# Side-chain replacements in a minibinder against a PemK/MazF family toxin

The target is a type II toxin-antitoxin system PemK/MazF family toxin from Actinomycetota.

Target sequence: MKRGEIWSYVPQGSPRKRTVLIVSANGVNDSTRRWFYAVEIVDSDPQDILSVRMSTQSWISGTSLTRVLRDWLTEPVGSVSEDIMDAVAAALRAALSL

Starting binder: QSEEERVERYLSGFSEPQLLDALIVLAAQGDRPSRARLVMDALSRRFPSSRFSSSFLSLKRQYDSSSDPSRRREVLRQLRRLTREAEAAEQ

Backbone model:
Amino acid sequence: MKRGEIWSYVPQGSPRKRTVLIVSANGVNDSTRRWFYAVEIVDSDPQDILSVRMSTQSWISGTSLTRVLRDWLTEPVGSVSEDIMDAVAAALRAALSL
Amino acid sequence: QSEEERVERYLSGFSEPQLLDALIVLAAQGDRPSRARLVMDALSRRFPSSRFSSSFLSLKRQYDSSSDPSRRREVLRQLRRLTREAEAAEQ
Repeated sequence: MKRGEIWSYVPQGSPRKRTVLIVSANGVNDSTRRWFYAVEIVDSDPQDILSVRMSTQSWISGTSLTRVLRDWLTEPVGSVSEDIMDAVAAALRAALSL
Repeated sequence: QSEEERVERYLSGFSEPQLLDALIVLAAQGDRPSRARLVMDALSRRFPSSRFSSSFLSLKRQYDSSSDPSRRREVLRQLRRLTREAEAAEQ
């Protein structure tokens, strides 16, 4: 799992598949760590000021930062462009007061 | 309360770097000219002596004079570039 990759995510006991974007640095991702930092990709506009539009039908909210477990990431879906990653980084910095 | 009032309350707690980050996010939201103007106005009023204020004012004028959503998004991307350059210069 690398920063900028999109993965399917199915938490244990969850009734639905989720889609997440890996945002943690690759030095963290390449360790023996059991989790990554990610944001959820959703199919409806969150309509908050810190949302990022990935496509006509997909968005990310800067307030959706979470940890995801390696074992619950099921399959790669794709990756995002540098411009989208820059916007996600800006949203996270603003949301976290960094 | 109106969207503008809600957005203004949200922005009242943002620092200058956070307001610049909000412009980068707005470039990735599609065309949101009322939100973008609120952020640019907050930057102009609260931080008029910022190290990139002349470049910012030029971009704000380009934004305000454009009726083309694609051109408006490009102006916001240029503001992102200004922010990234300023951050790199501080390191």

No binder here has been made or assayed; all structures and binding effects are computed predictions.

## p.Ala28Asp

Engineered into the starting binder, the first baseline, p.Ala28Asp loosens predicted binding. Ala28, in helix 2, makes a backbone-to-backbone hydrogen bond with target Arg53, whereas the variant has no reliable pose. A larger, charged side chain may fit poorly where the backbones come so close. Alanine stays.

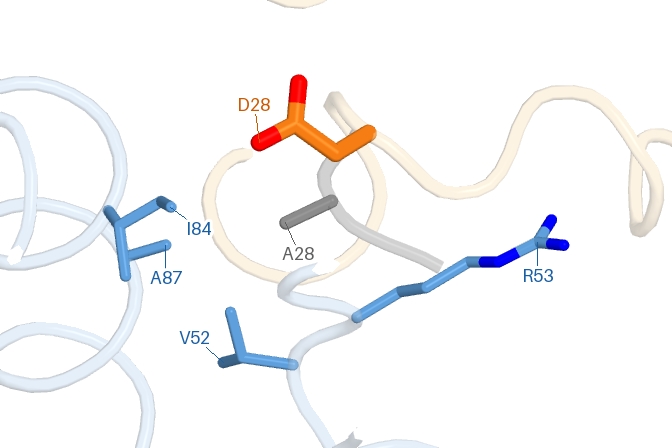
p.Ala28Asp near target Val52, Arg53, Ile84 and Ala87, with the old side chain gray, the new one orange and target residues blue. Here and below, any dashes link polar atoms that lie close in one sampled model; the text follows the consensus of the predictions, so the two can differ.

## p.Tyr10Gln

With p.Tyr10Gln in place, the binder is predicted to outbind the baseline. Tyr10, in helix 1, rests against target Ile49. Glutamine keeps that contact and hydrogen-bonds to the backbone of target Gln47 and Ile49, suggesting that its flexible amide suits this loop. Binder Leu26 also gains contact with Ile49, while binder Ile24 and Arg35 lose target Ala87 and Gln47, respectively. This variant becomes the baseline.

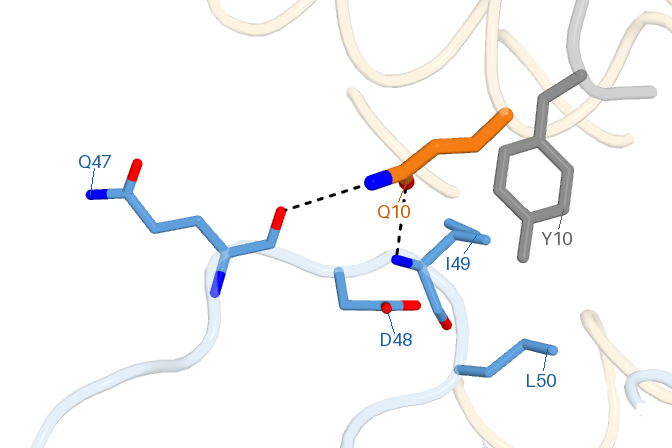
p.Tyr10Gln beside target Gln47, Asp48, Ile49 and Leu50.

## p.Gln10Gly

Applied to this binder, p.Gln10Gly is predicted to be highly detrimental. Glycine removes the side chain that bonds to the target loop and covers Ile49, and it may also destabilize helix 1. No dependable pose emerges, and Gln10 is retained.

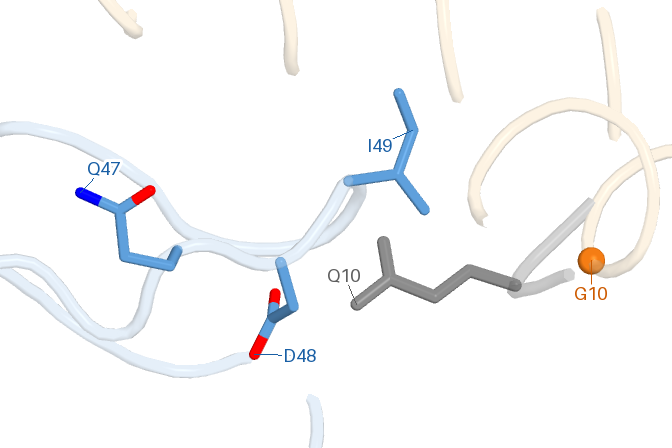
p.Gln10Gly beside target Gln47, Asp48 and Ile49.

## p.Leu26Phe

Here p.Leu26Phe lowers predicted binding. Both side chains meet target Ile49 from helix 2, but binder Gln10 loses its hydrogen bond to Ile49 and binder Gln18 its packing against target Ala94. The ring may displace its neighbors, at a cost that a new salt bridge from binder Glu87 to target Arg93 does not offset. Leucine stays.

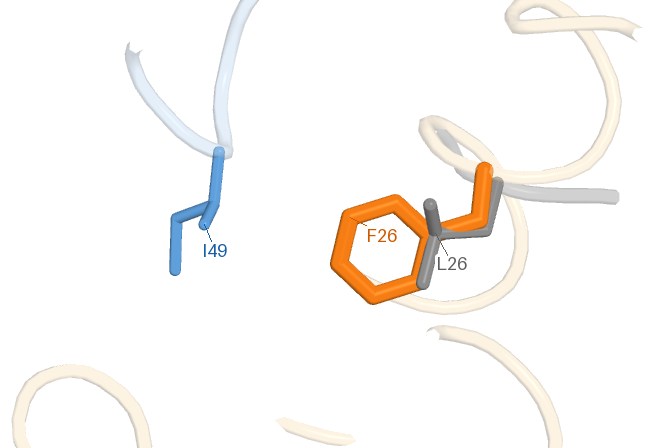
p.Leu26Phe beside target Ile49.

## p.Gln10Phe + p.Leu26Ala

Introduced together, p.Gln10Phe + p.Leu26Ala sharply loosen predicted binding and leave the pose uncertain. Both original residues contact target Ile49. Phenylalanine cannot reproduce glutamine's hydrogen bonds, and alanine offers less hydrophobic surface than leucine, so either could contribute. Neither is kept.

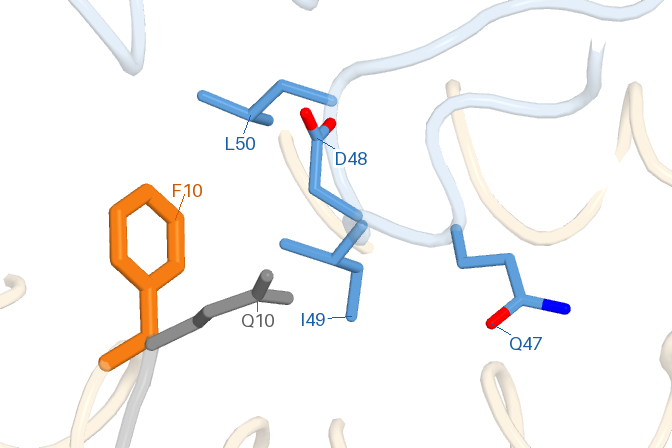
p.Gln10Phe beside target Gln47, Asp48, Ile49 and Leu50.

## p.Phe14Ser + p.Ile24Thr

With p.Phe14Ser + p.Ile24Thr, the binder is expected to fall far below the baseline. Binder Phe14, in a loop, lies against target Leu50, and Ile24, in helix 2, against target Ala90. The variant cannot be placed reliably, perhaps because small polar residues cover these nonpolar surfaces poorly. The pair is discarded.

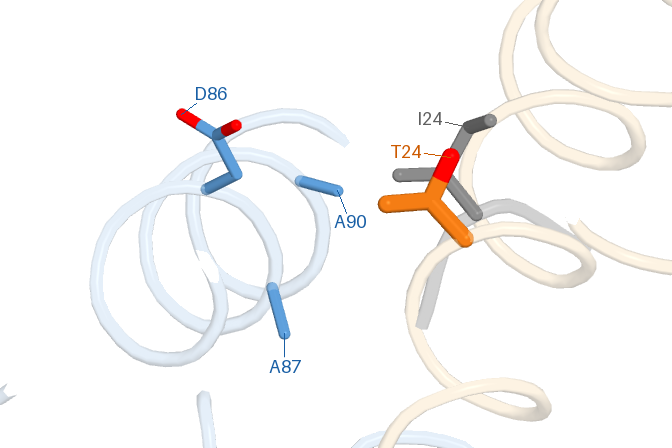
p.Ile24Thr near target Asp86, Ala87 and Ala90.

## p.Gln29Met

The replacement p.Gln29Met is predicted to be detrimental. Gln29, in helix 2, sits against target Ser51 and hydrogen-bonds to its backbone, whereas methionine only grazes Ser51, Val52 and Arg53. This target strand appears to favor a hydrogen-bonding partner over a nonpolar one of similar size. Gln29 remains.

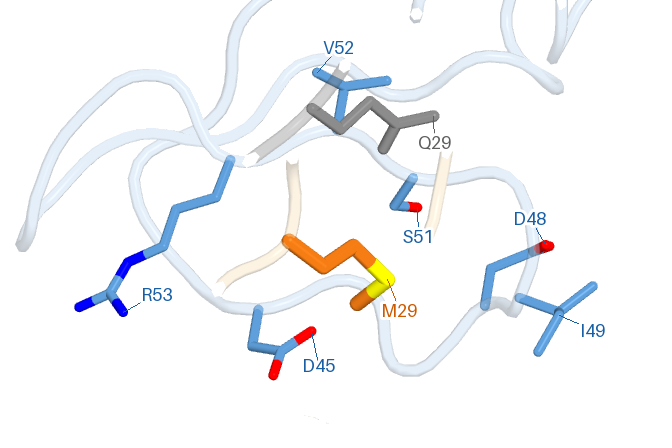
p.Gln29Met near target Ser51, Val52 and Arg53, with the old binder laid onto the new pose.

## p.Gln10Asn + p.Arg73Ala

Here p.Gln10Asn + p.Arg73Ala lower computed binding. Asn10 keeps none of glutamine's contacts with target Gln47 and Ile49, and binder Leu26 also loses Ile49, although binder Arg84 gains target Asp86. Position 73, in helix 5, has no stable target contact in either form. The shorter amide probably falls short of the loop, but its effect is not isolated. Both replacements are dropped.

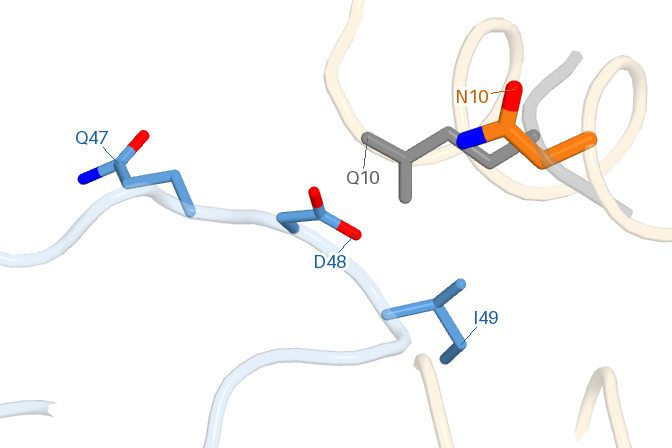
p.Gln10Asn near target Gln47, Asp48 and Ile49.

## p.Phe14Leu + p.Ile24Asp

Engineered into the baseline, p.Phe14Leu + p.Ile24Asp weaken predicted binding. Leu14 does not maintain phenylalanine's contact with target Leu50. Asp24 exchanges isoleucine's packing against target Ala90 for glancing contact with Ala87, Ala90 and Arg93. Reduced hydrophobic coverage at either site could account for the result, and the baseline stands.

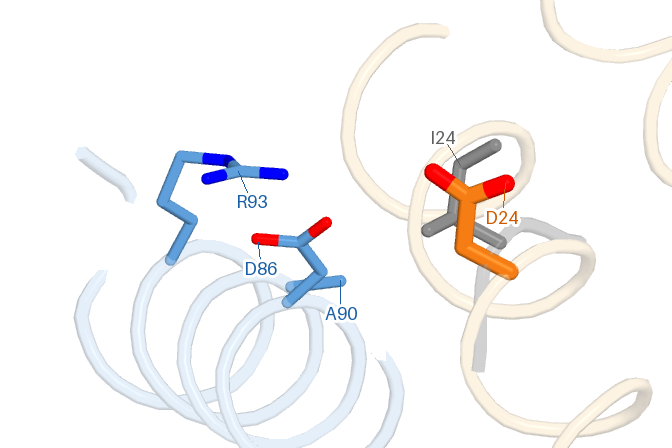
p.Ile24Asp near target Asp86, Ala90 and Arg93.

## p.Arg32Lys

With p.Arg32Lys in place, the binder is predicted to roughly match the baseline. Arg32, in a loop, forms a salt bridge with target Asp45, which lysine only brushes. A new hydrogen bond from binder Arg6 to target Gln47 may compensate, or the bridge may contribute little. Arginine is retained.

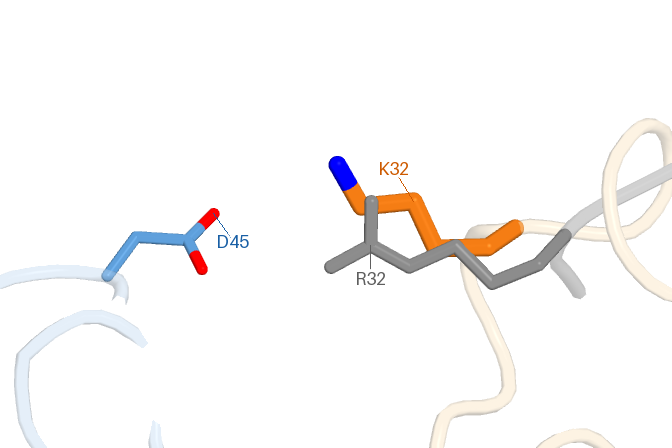
p.Arg32Lys near target Asp45.

## p.Arg6Gln + p.Arg35Lys

Applied together, p.Arg6Gln + p.Arg35Lys are predicted to impair binding. Position 6, in helix 1, loses its faint contact with target Gln47, while Lys35, in helix 3, still meets target Ile49. Binder Arg32 gains a hydrogen bond to target Ser51, but binder Gln10, Phe14 and Gln18 lose packing against target Ile49, Leu50 and Ala94, respectively. This suggests a broadly looser fit, and neither replacement is kept.

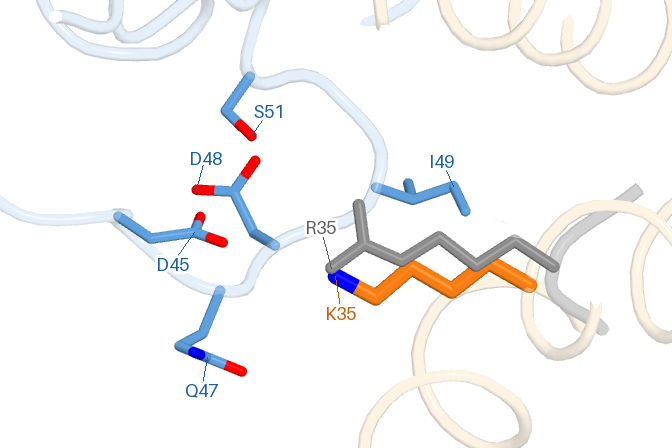
p.Arg35Lys near target Asp45, Gln47, Asp48, Ile49 and Ser51.

## p.Arg6Asn + p.Leu26Phe

Here p.Arg6Asn + p.Leu26Phe greatly lower predicted binding and yield no trustworthy pose. In the baseline, binder Arg6 skims target Gln47 and Leu26 contacts target Ile49. The decline exceeds that of p.Leu26Phe alone, suggesting that shortening residue 6 adds a cost in this combination. The pair is discarded.

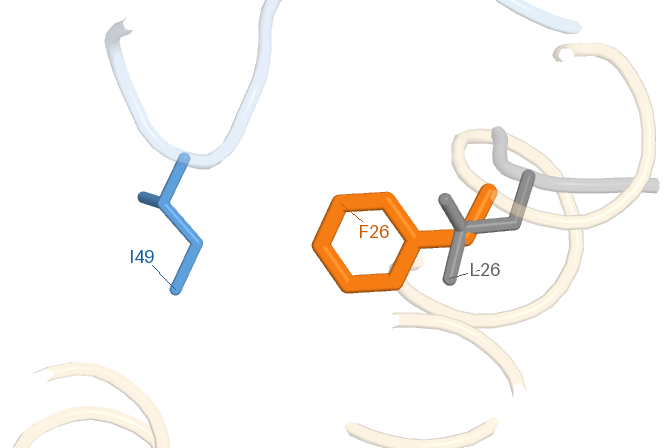
p.Leu26Phe beside target Ile49.

## p.Glu16Pro + p.Ala27Val

Engineered into helix 2, p.Glu16Pro + p.Ala27Val tighten predicted binding. Neither position holds a target contact before or after. Elsewhere, binder Asp21 gains packing against target Ala94, binder Gln29 meets target Arg53, and binder Asp31 forms a salt bridge with Arg53, while binder Arg35 leaves target Ile49. Proline near the helix start or the bulkier valine may adjust how the helix sits, but their effects cannot be separated. Both enter the baseline.

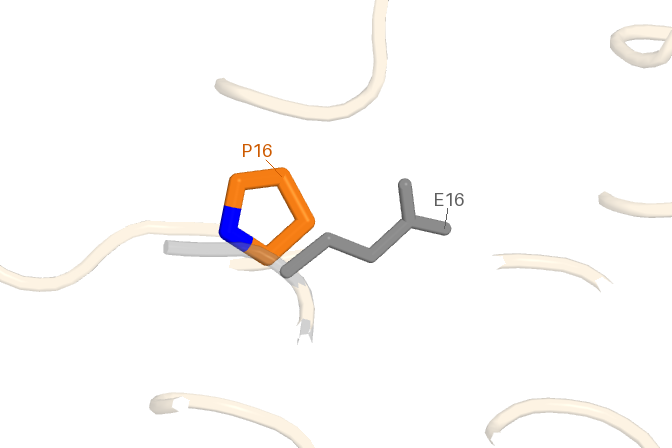
p.Glu16Pro, with no target residue close enough to be drawn.

## p.Leu26Phe + p.Arg35His

With p.Leu26Phe + p.Arg35His, the binder is predicted to underperform the baseline. Phe26 contacts target Ile49 more fully than Leu26 now does, and position 35 has no lasting target contact with either side chain. These contacts do not explain the decline, though it agrees with the earlier Phe26 variants. The baseline is unchanged.

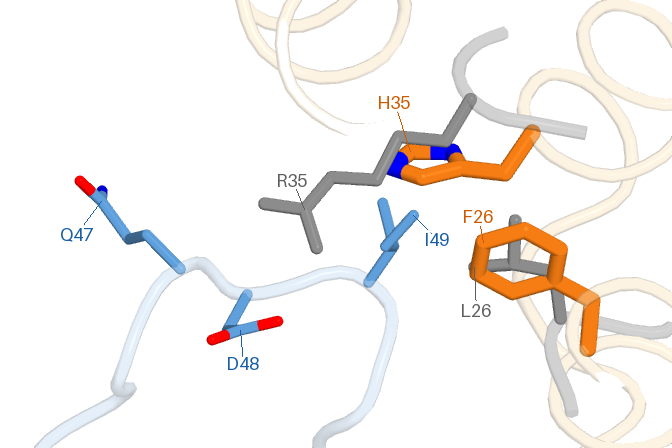
p.Leu26Phe + p.Arg35His near target Gln47, Asp48 and Ile49.

## p.Arg35Glu

Applied to this binder, p.Arg35Glu is predicted to be beneficial. Arg35 has no persistent target contact, and glutamate only skims target Ile49. Binder Arg32, however, trades its salt bridge with target Asp45 for hydrogen bonds to the backbone of target Asp48 and Ser51. The nearby charge reversal may redirect Arg32 toward these partners. Glu35 is carried forward.

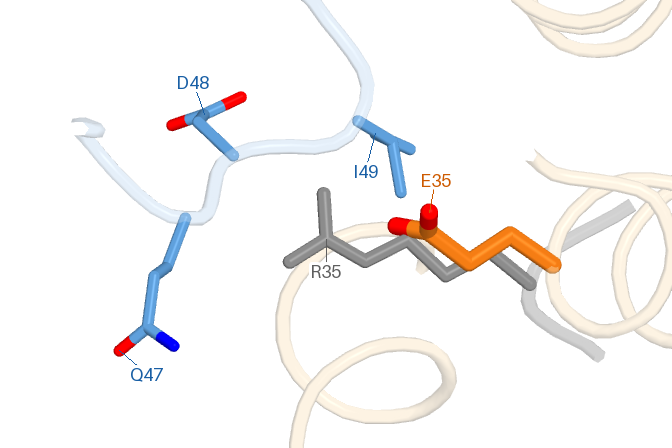
p.Arg35Glu near target Gln47, Asp48 and Ile49.

## p.Leu38Ile + p.Pro48Arg

Here p.Leu38Ile + p.Pro48Arg raise predicted binding. Both binder positions lie in helix 3, and neither engages the target steadily before or after. Binder Leu26 regains packing against target Ile49 as binder Leu11 loses it. The contacts offer no clear explanation, and any benefit is probably indirect. Both replacements join the baseline.

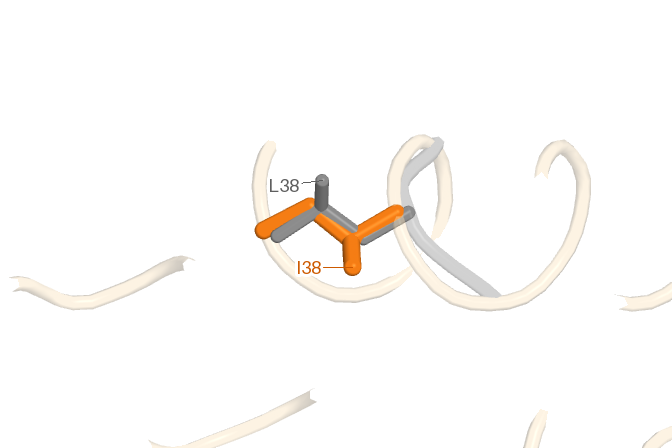
p.Leu38Ile, with no target residue close enough to be drawn.

## p.Asp21Glu + p.Ser49Arg

Engineered into the baseline, p.Asp21Glu + p.Ser49Arg roughly preserve predicted binding. Glu21, in helix 2, keeps aspartate's salt bridge with target Arg93 and its packing against Arg93 and Ala94, and also reaches Ala90. Binder loop position 49 remains without a stable target contact. Binder Arg84 approaches the like-charged Arg93, and binder Arg80 loses its hydrogen bond to target Leu98, possibly canceling any gain. The pair is not adopted.

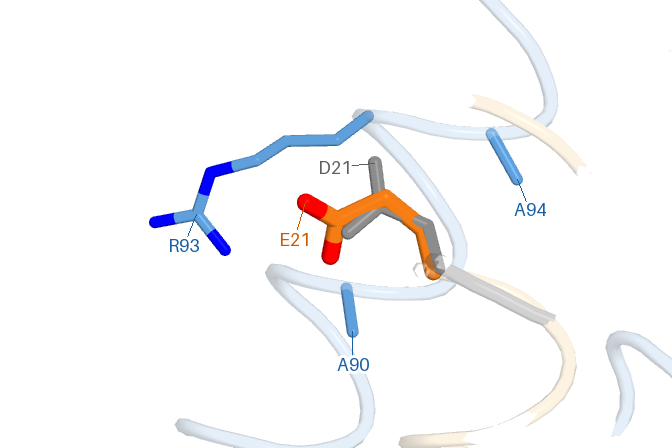
p.Asp21Glu beside target Ala90, Arg93 and Ala94.

## The best design and what the target favors

The best design carries p.Tyr10Gln + p.Glu16Pro + p.Ala27Val + p.Arg35Glu + p.Leu38Ile + p.Pro48Arg. It is predicted to bind far better than the starting binder, with a confidently modelled interface.

Final binder: QSEEERVERQLSGFSPPQLLDALIVLVAQGDRPSEARIVMDALSRRFRSSRFSSSFLSLKRQYDSSSDPSRRREVLRQLRRLTREAEAAEQ

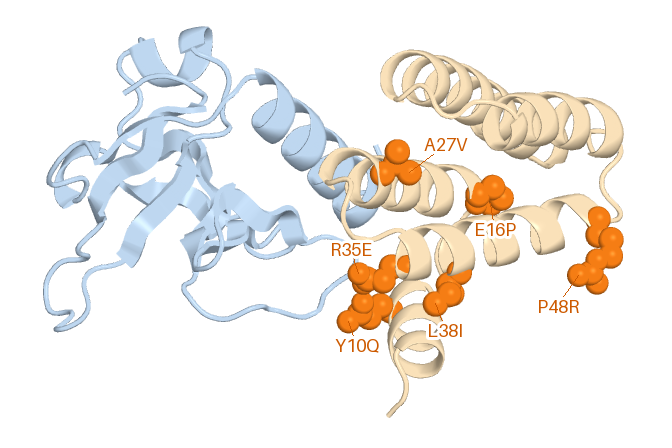
The final complex, with the target pale blue, the binder pale orange and side chains that differ from the start as orange spheres.

The predictions favor long polar side chains along the target backbone from Gln47 to Arg53, supplied by binder Gln10, Gln29 and Arg32, with support from Arg6. Binder Gln18 similarly bonds to the backbone of target Ala94, and binder Arg80 and Arg84 to that of target Leu98. Aliphatic residues provide the packing: binder Val7 and Leu26 against target Ile49, and binder Ile24 and Val25 across the patch formed by target Leu50, Ala90 and Ala91. Acidic residues at binder positions 21 and 31 pair with target Arg93 and Arg53, respectively, and glutamate at binder position 35 appears to help indirectly.

In the binder, the predictions argue against glycine or tyrosine in place of Gln10, phenylalanine at 26, aspartate at 28 and methionine at 29. Shortening Arg6, putting asparagine or phenylalanine at 10, and making Phe14 smaller or Ile24 polar also appear unfavorable, although that evidence comes only from paired replacements.